A nanobody against a DUF1801 protein from Deinococcus cavernae

The target is a DUF1801 domain-containing protein from Deinococcus cavernae, or possibly one domain of it. The site combines a stretch of helix with nearby strands and their adjoining loops. All the structures and binding outcomes here come from computation, and none has been measured.

Target sequence: MLFTQEEVNQRIQTDYEKLLRILPFEIREALKPVINDSEEVKIRFGRPLKIKHHGKWHKYDLVIRQDHLTDFRSRIDHIRDDNRAGIDGTGHRISRIPSADGKGTDGFNIRIARLYLISD

Starting nanobody: QVQLVETGGGLVQAGGSLRLSCAASGSTFSTYTMGWFRQAPGKEREFVATITRSGTGTYYADSVKGRFTISRDNGKNMVYLQMHSLKPEDTAIYYCAANVGLISDDPELFHYWGQGTQVTVSS

In silico complex, binder last:
């Protein structure tokens, strides 16, 4: 049975909304207009927020603060011993970047699962 | 959501000067990176200049460096493009554009656009 275009579009939107929902508000609002066409997000303490869009990295005029990292970490249910996490019901992948001393978090990478009208 | 309206276009002789203005309404203006793009007949829309949310970072296309200055007034919700030493090849529709904090020369990454204002530079 084939999905209608409307059903496919709803699934696509829901997956991106699940990712947006766990982002800190300031980052969520920045990514919302571009998330559907972005491949990767870099969130690193003291560095500009970055996205990969059509194979090219772009930086935001937004330097990542500790409160961004704390907020984002609090919304991730489980991080594995290898520093990886997922978002339930999506193909998105989160990697935590530990601090050099191992006692904290320097950042996160997010690989955005691309959703196409053609399966996978 | 932000609405953008450009003004200040017109006819000017080569070597002349012109100042474009862009008034923003709707959303908090200070949260947007602003830019100017232009499109001549039969050509693709091209990057002219962009300015960071605070106004401290400015970036220009090579073709306009030293001649054009982008600025903003967050208290008045305005963006400006001061143009000097105008050339016939500067003739185009000039568009004000915005994105949410992204520093870019790519029109695909600007999500809010004005209607444009015509600049015509005569020889």
């Amino acid at each position: 049975m084939l999905f209608t275009q409307e059903e496919v579009n709803q699934r696509i939107q829901t997956d991106y909304e699940k990712l947006l929902r766990i982002l800190p508000f300031e980052i969520r609002e920045a990514l919302k207009p571009v998330i559907n066409d972005s491949e990767e997000v870099k969130i690193r303490f003291g560095r500009p927020l970055k996205i990969k869009h059509h194979g090219k990295w772009h930086k935001y005029d937004l330097v990542i603060r500790q409160d961004h990292l704390t907020d984002f970490r609090s919304r991730i249910d489980h991080i594995r011993d290898d520093n990886r996490a997922g978002i339930d019901g999506t193909g998105h992948r989160i990697s935590r970047i530990p601090s050099a001393d191992g006692k904290g978090t320097d950042g996160f990478n997010i690989r955005i699962a691309r959703l196409y009208l053609i399966s996978d | 959501q932000v609405q953008l309206v450009e003004t200040g276009g017109g006819l000017v002789q080569a070597g002349g000067s012109l100042r474009l203005s862009c008034a923003a309404s709707g959303s908090t203006f200070s949260t947007y990176t602003m830019g100017w793009f232009r499109q001549a007949p039969g050509k693709e829309r091209e990057f002219v200049a962009t300015i960071t949310r605070s106004g401290t970072g400015t970036y220009y296309a090579d073709s306009v460096k030293g001649r054009f200055t982008i600025s903003r007034d967050n208290g008045k919700n305005m963006v400006y493009l001061q143009m000097h030493s105008l050339k016939p090849e500067d003739t185009a529709i000039y568009y004000c554009a915005a994105n949410v904090g992204l520093i870019s020369d790519d029109p695909e990454l600007f999500h809010y656009w004005g209607q444009g204002t015509q600049v015509t530079v005569s020889s």

Residues are numbered sequentially along each chain, not by an antibody scheme. The starting binder, our first lead, works mostly through CDR3. Its Gly101 and Ile103 make main-chain hydrogen bonds with the target's Asp61 and Lys59, while its Val100, Leu102, Leu109 and His111 add packing. From CDR2, Thr52 and Arg53 converge on target Asp61. Each round makes one mutation in the current lead, and only improvements are carried forward.

The first round puts asparagine in place of the binder's Arg53, which holds target Asp61 through a salt bridge, hydrogen bonds and packing. The predicted consequence for complex formation is a loss. Asparagine only grazes Asp61, probably because a short, neutral amide has neither the reach nor the charge to pair with that carboxylate.

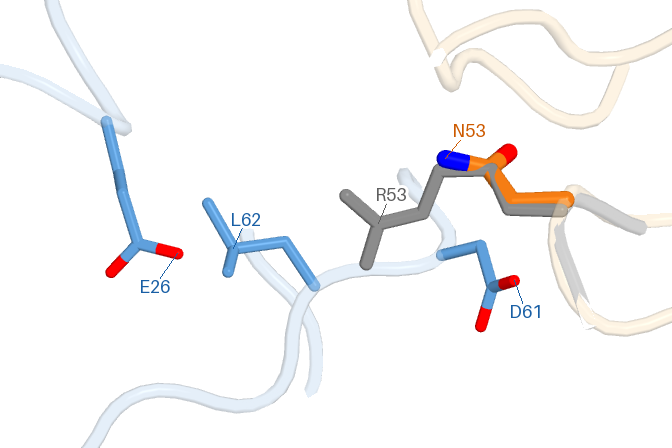
Asparagine (orange) in place of binder Arg53 (gray), with target Glu26, Asp61 and Leu62 in blue. The close-ups each come from a single predicted structure, whose polar contacts are dashed; only those that persist from model to model count as bonds in the text.

Next comes proline in place of Leu109, a CDR3 residue lying against the target's His53 and His58. The computed verdict is a heavy loss. The binder no longer settles into a reliable position. Proline likely gives up leucine's cover of the two rings, and it may also distort the loop.

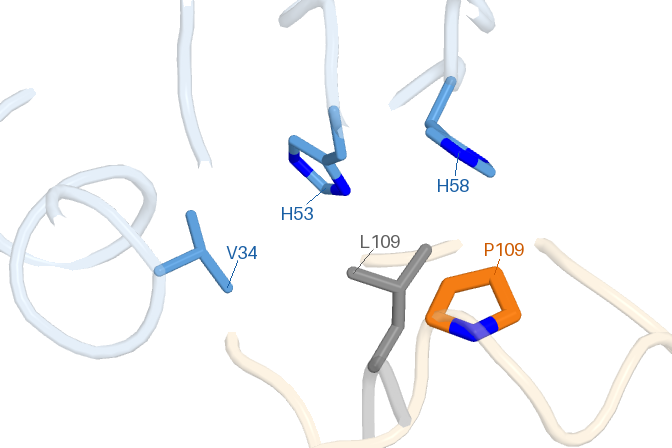
Proline in place of binder Leu109, with target Val34, His53 and His58.

The binder's Ile103 rests on target Lys59, Tyr60 and Asp61, besides making its main-chain bond. Where glycine stands in place of Ile103, predicted affinity falls steeply. No dependable complex emerges. Glycine could still make the backbone bond in principle, so I suspect the side chain supplies packing and stiffness that keep this segment aligned.

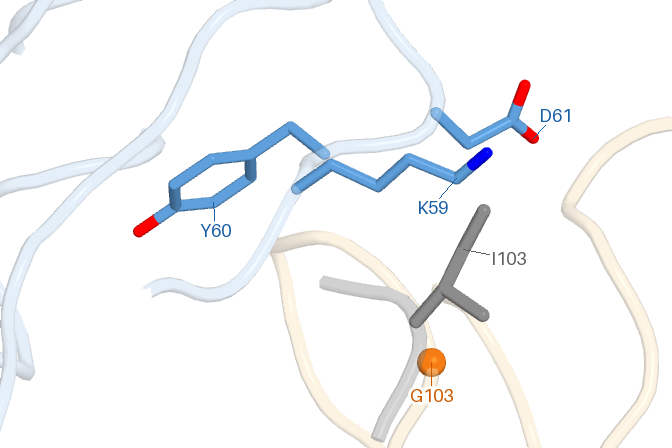
Glycine in place of binder Ile103, laid onto the earlier design's pose, with target Lys59, Tyr60 and Asp61.

Tyrosine in place of Ile103 offers an aromatic ring to the same three target residues. Modelled engagement is greatly reduced relative to the current lead. The binder's placement is uncertain, which suggests that bulk alone cannot substitute for isoleucine's compact, branched shape.

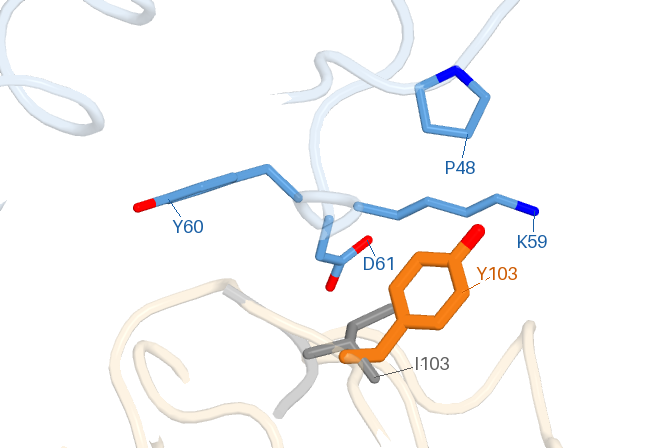
Tyrosine in place of binder Ile103, with target Pro48, Lys59, Tyr60 and Asp61.

Next door, the binder's Leu102 nestles among target Ile51, His58 and Tyr60. With isoleucine in place of Leu102, the nanobody is expected to bind less tightly. The new side chain keeps His58 and Tyr60 but trades Ile51 for target Val34, and binder Ser104 gains a hydrogen bond to His58. Moving the branch toward the backbone seems to spoil the fit by more than that bond repays.

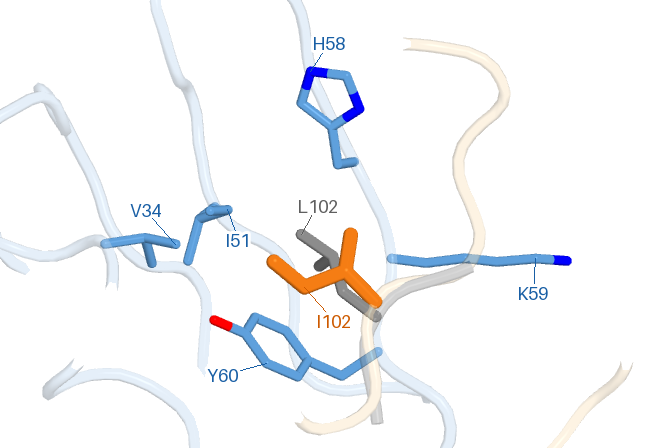
Isoleucine in place of binder Leu102, with target Val34, Ile51, His58, Lys59 and Tyr60.

The following round puts asparagine in place of binder Val100, which touches Ala30 on the target's helix. The computed verdict is neutral, and valine stays. Asparagine hydrogen bonds to the backbone of target Glu29 and leans on target Pro33, apparently an even exchange for a small hydrophobic contact.

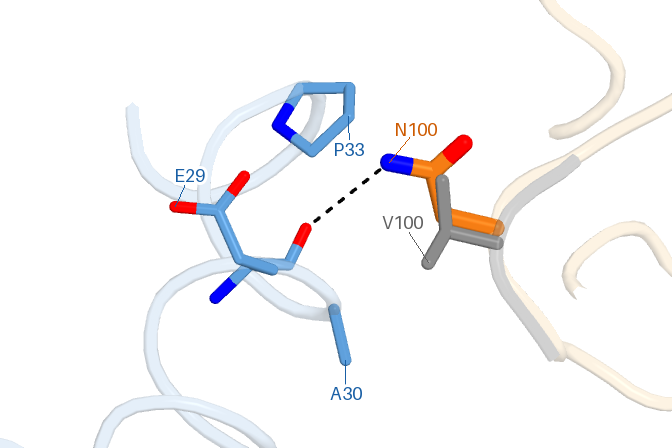
Asparagine in place of binder Val100, with target Glu29, Ala30 and Pro33.

Back at the leucine that covers target His53 and His58, the mutation is phenylalanine in place of Leu109. Predicted affinity drops sharply, and there is no trustworthy arrangement to inspect. Taken with proline, this suggests that the position depends on leucine's size and shape, and that a broad, rigid ring fits poorly despite being hydrophobic.

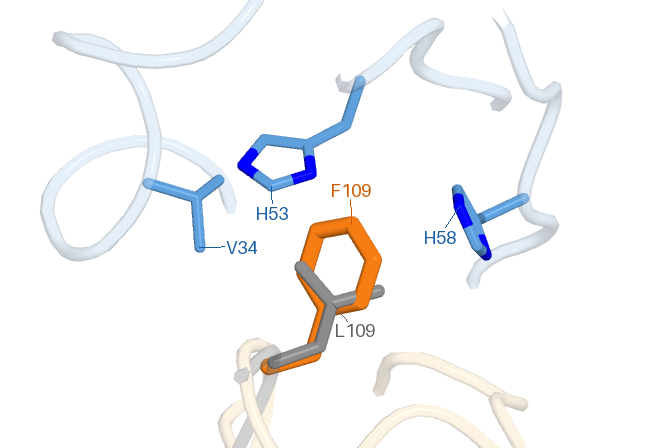
Phenylalanine in place of binder Leu109, with target Val34, His53 and His58.

Asparagine in place of binder Ile103 brings a polar group of similar size to the contact with target Lys59, Tyr60 and Asp61. Modelled engagement is far below that of the current lead. The complex is poorly defined, but presumably an amide is costly to bury where hydrocarbon used to sit.

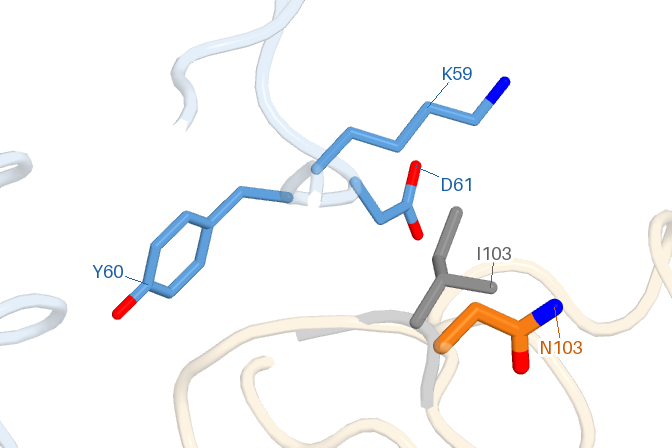
Asparagine in place of binder Ile103, laid onto the earlier design's pose, with target Lys59, Tyr60 and Asp61.

Glutamine in place of Ile103 presents a longer amide to that same stretch. The binder is expected to hold less tightly, though the setback is smaller than with asparagine. Its position is again unresolved. The extra methylene may recover a little packing, but none of these replacements has isoleucine's beta branch, which favors an extended backbone.

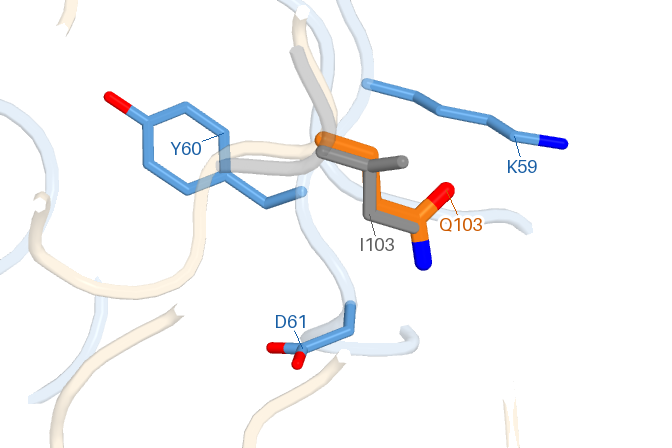
Glutamine in place of binder Ile103, with target Lys59, Tyr60 and Asp61.

Toward the end of CDR3, glutamine goes in place of His111, which sits against target Pro33. The predicted consequence for the complex is a gain, and this becomes the current lead. Glutamine keeps the proline contact, while binder Ser104 picks up a hydrogen bond to target His58 and binder Leu109 reaches target Val34. The benefit may be indirect, with a more flexible side chain letting the loop settle.

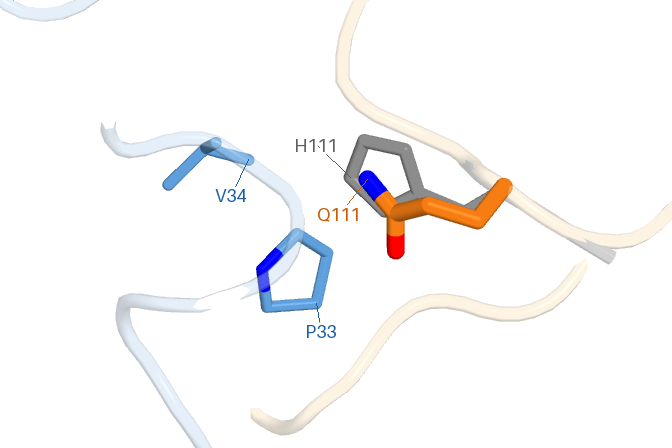
Glutamine in place of binder His111, with target Pro33 and Val34.

Then comes tyrosine in place of binder Gly101, whose only contact is its main-chain bond to target Asp61. The computed verdict is a loss. Tyrosine keeps the bond and packs against target Ala30, Tyr60, Asp61 and Leu62. However, binder Leu102 leaves target Ile51, and binder Ser104 and Glu108 lose their hydrogen bonds to target His58 and His53, respectively. The ring appears to make room for itself by displacing the rest of the loop.

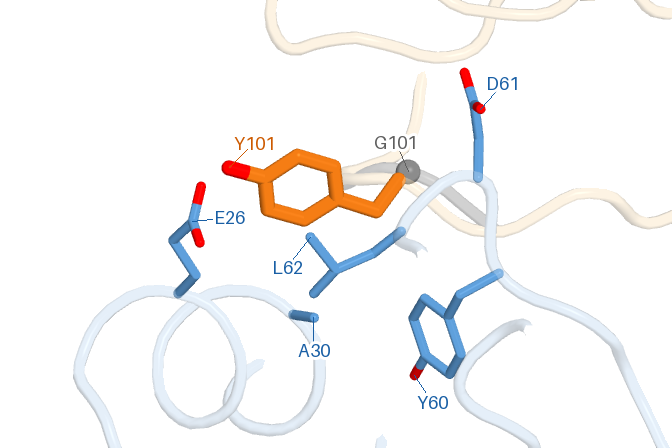
Tyrosine in place of binder Gly101, with target Glu26, Ala30, Tyr60, Asp61 and Leu62.

In the current lead, Ser104 hydrogen bonds to target His58. Where threonine stands in place of Ser104, predicted affinity climbs, and the mutation is kept. Threonine preserves the bond and also presses against the histidine, so its extra methyl group probably adds packing without sacrificing the polar interaction.

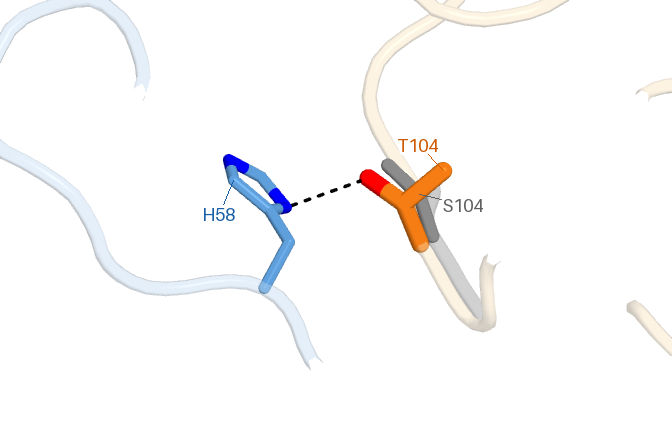
Threonine in place of binder Ser104, with target His58.

Glycine in place of binder Glu108 removes a side chain from a residue that hydrogen bonds to target His53. Modelled engagement is comparable to the current lead, which keeps its glutamate. Glycine makes no lasting contact, so that bond seems to be worth little, perhaps because water serves the histidine equally well.

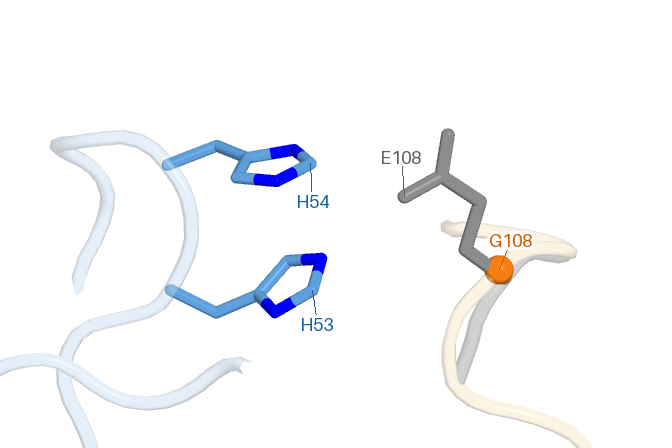
Glycine in place of binder Glu108, with target His53 and His54.

Over in CDR1, Thr31 has no persistent contact with the target. With leucine in place of Thr31, the nanobody is expected to bind about as tightly, and the mutation is not retained. Leucine finds no partner either, although binder Val100 regains contact with target Ala30. The position is probably too far from the interface to matter much.

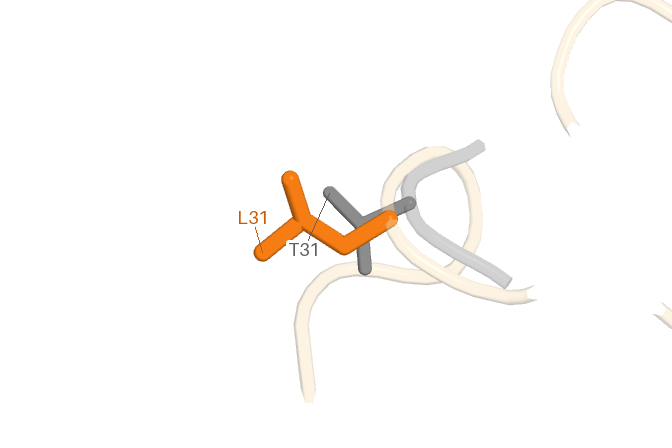
Leucine in place of binder Thr31, with no target residue close enough to be drawn.

The next mutation is arginine in place of binder Gly101, which still meets target Asp61 through backbone alone. The predicted effect on complex formation is a gain, giving a new lead. Arginine keeps that bond, adds another to the Asp61 backbone, lies along target Glu26 and Leu62, and forms a salt bridge with Glu26. Binder Arg53 loses part of its hold on Asp61, and binder Ile103 stops packing against target Lys59. Unlike tyrosine, arginine can presumably bend toward a charged partner while leaving Leu102 seated.

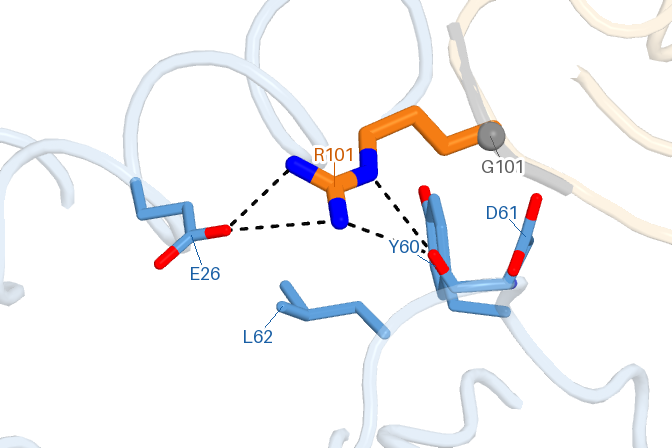
Arginine in place of binder Gly101, with target Glu26, Tyr60, Asp61 and Leu62.

Threonine in place of binder Leu102 alters the contact with target Ile51, His58 and Tyr60. The computed verdict is a large loss, with no convincing placement of the binder. Threonine branches early, as isoleucine does, and is also shorter and polar, which would explain why it suits this largely hydrophobic patch so badly.

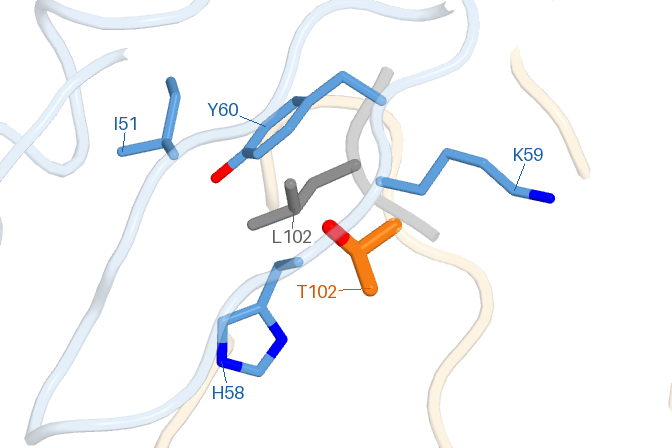
Threonine in place of binder Leu102, with target Ile51, His58, Lys59 and Tyr60.

The binder's Thr104 both hydrogen bonds to target His58 and rests against it. Where alanine stands in place of Thr104, predicted affinity plunges. Alanine makes no sustained contact, and binder Glu108 loses a hydrogen bond to target His54. Together with the serine result, this suggests that the hydroxyl anchors this part of the loop and threonine's methyl reinforces it.

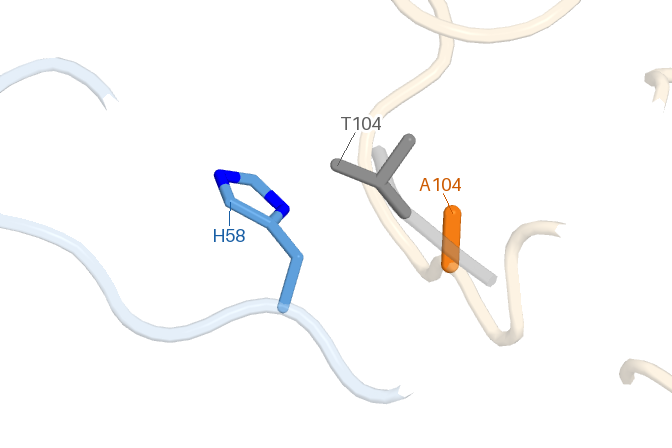
Alanine in place of binder Thr104, with target His58.

The best design carries glutamine in place of His111, threonine in place of Ser104 and arginine in place of Gly101. It is predicted to bind far better than the starting nanobody, and its interface is modelled with confidence.

Final nanobody: QVQLVETGGGLVQAGGSLRLSCAASGSTFSTYTMGWFRQAPGKEREFVATITRSGTGTYYADSVKGRFTISRDNGKNMVYLQMHSLKPEDTAIYYCAANVRLITDDPELFQYWGQGTQVTVSS

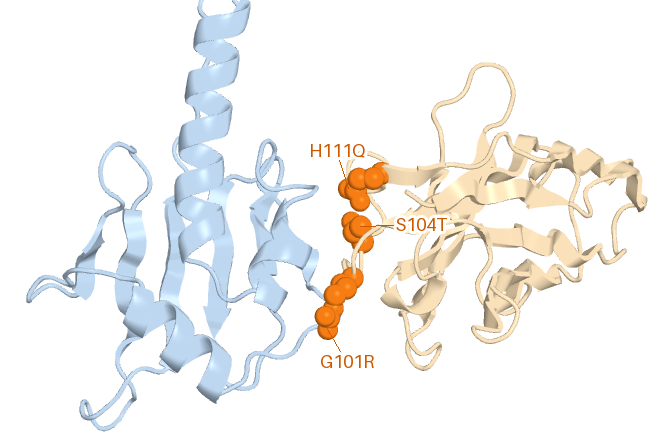
The whole final complex, with the target pale blue, the binder pale orange and the side chains that differ from the start as orange spheres.

What the predictions favor against this target is a CDR3 that pairs its backbone with target Lys59 and Asp61 and supports that pairing with closely fitting aliphatic side chains. On the binder, that means leucine at 102 for target Ile51, His58 and Tyr60, isoleucine at 103 for target Tyr60 and Asp61, and leucine at 109 for target Val34, His53 and His58. Every replacement tried at these positions is predicted to weaken binding.

Around that core, the predictions favor binder arginines at 53 and 101, facing target Asp61 and Glu26, threonine at 104 for target His58, and glutamine at 111 against target Pro33. Binder Asp105 also forms a salt bridge with target Lys56 in the final model, though no round tests its worth. Binder positions 31, 100 and 108 each tolerate the one substitution tried. The changes to avoid in the binder are aromatic rings at 101, 103 or 109, glycine or proline in the aliphatic core, polar side chains at 102 or 103, beta branching at 102, and removal of the charge at 53 or the hydroxyl at 104.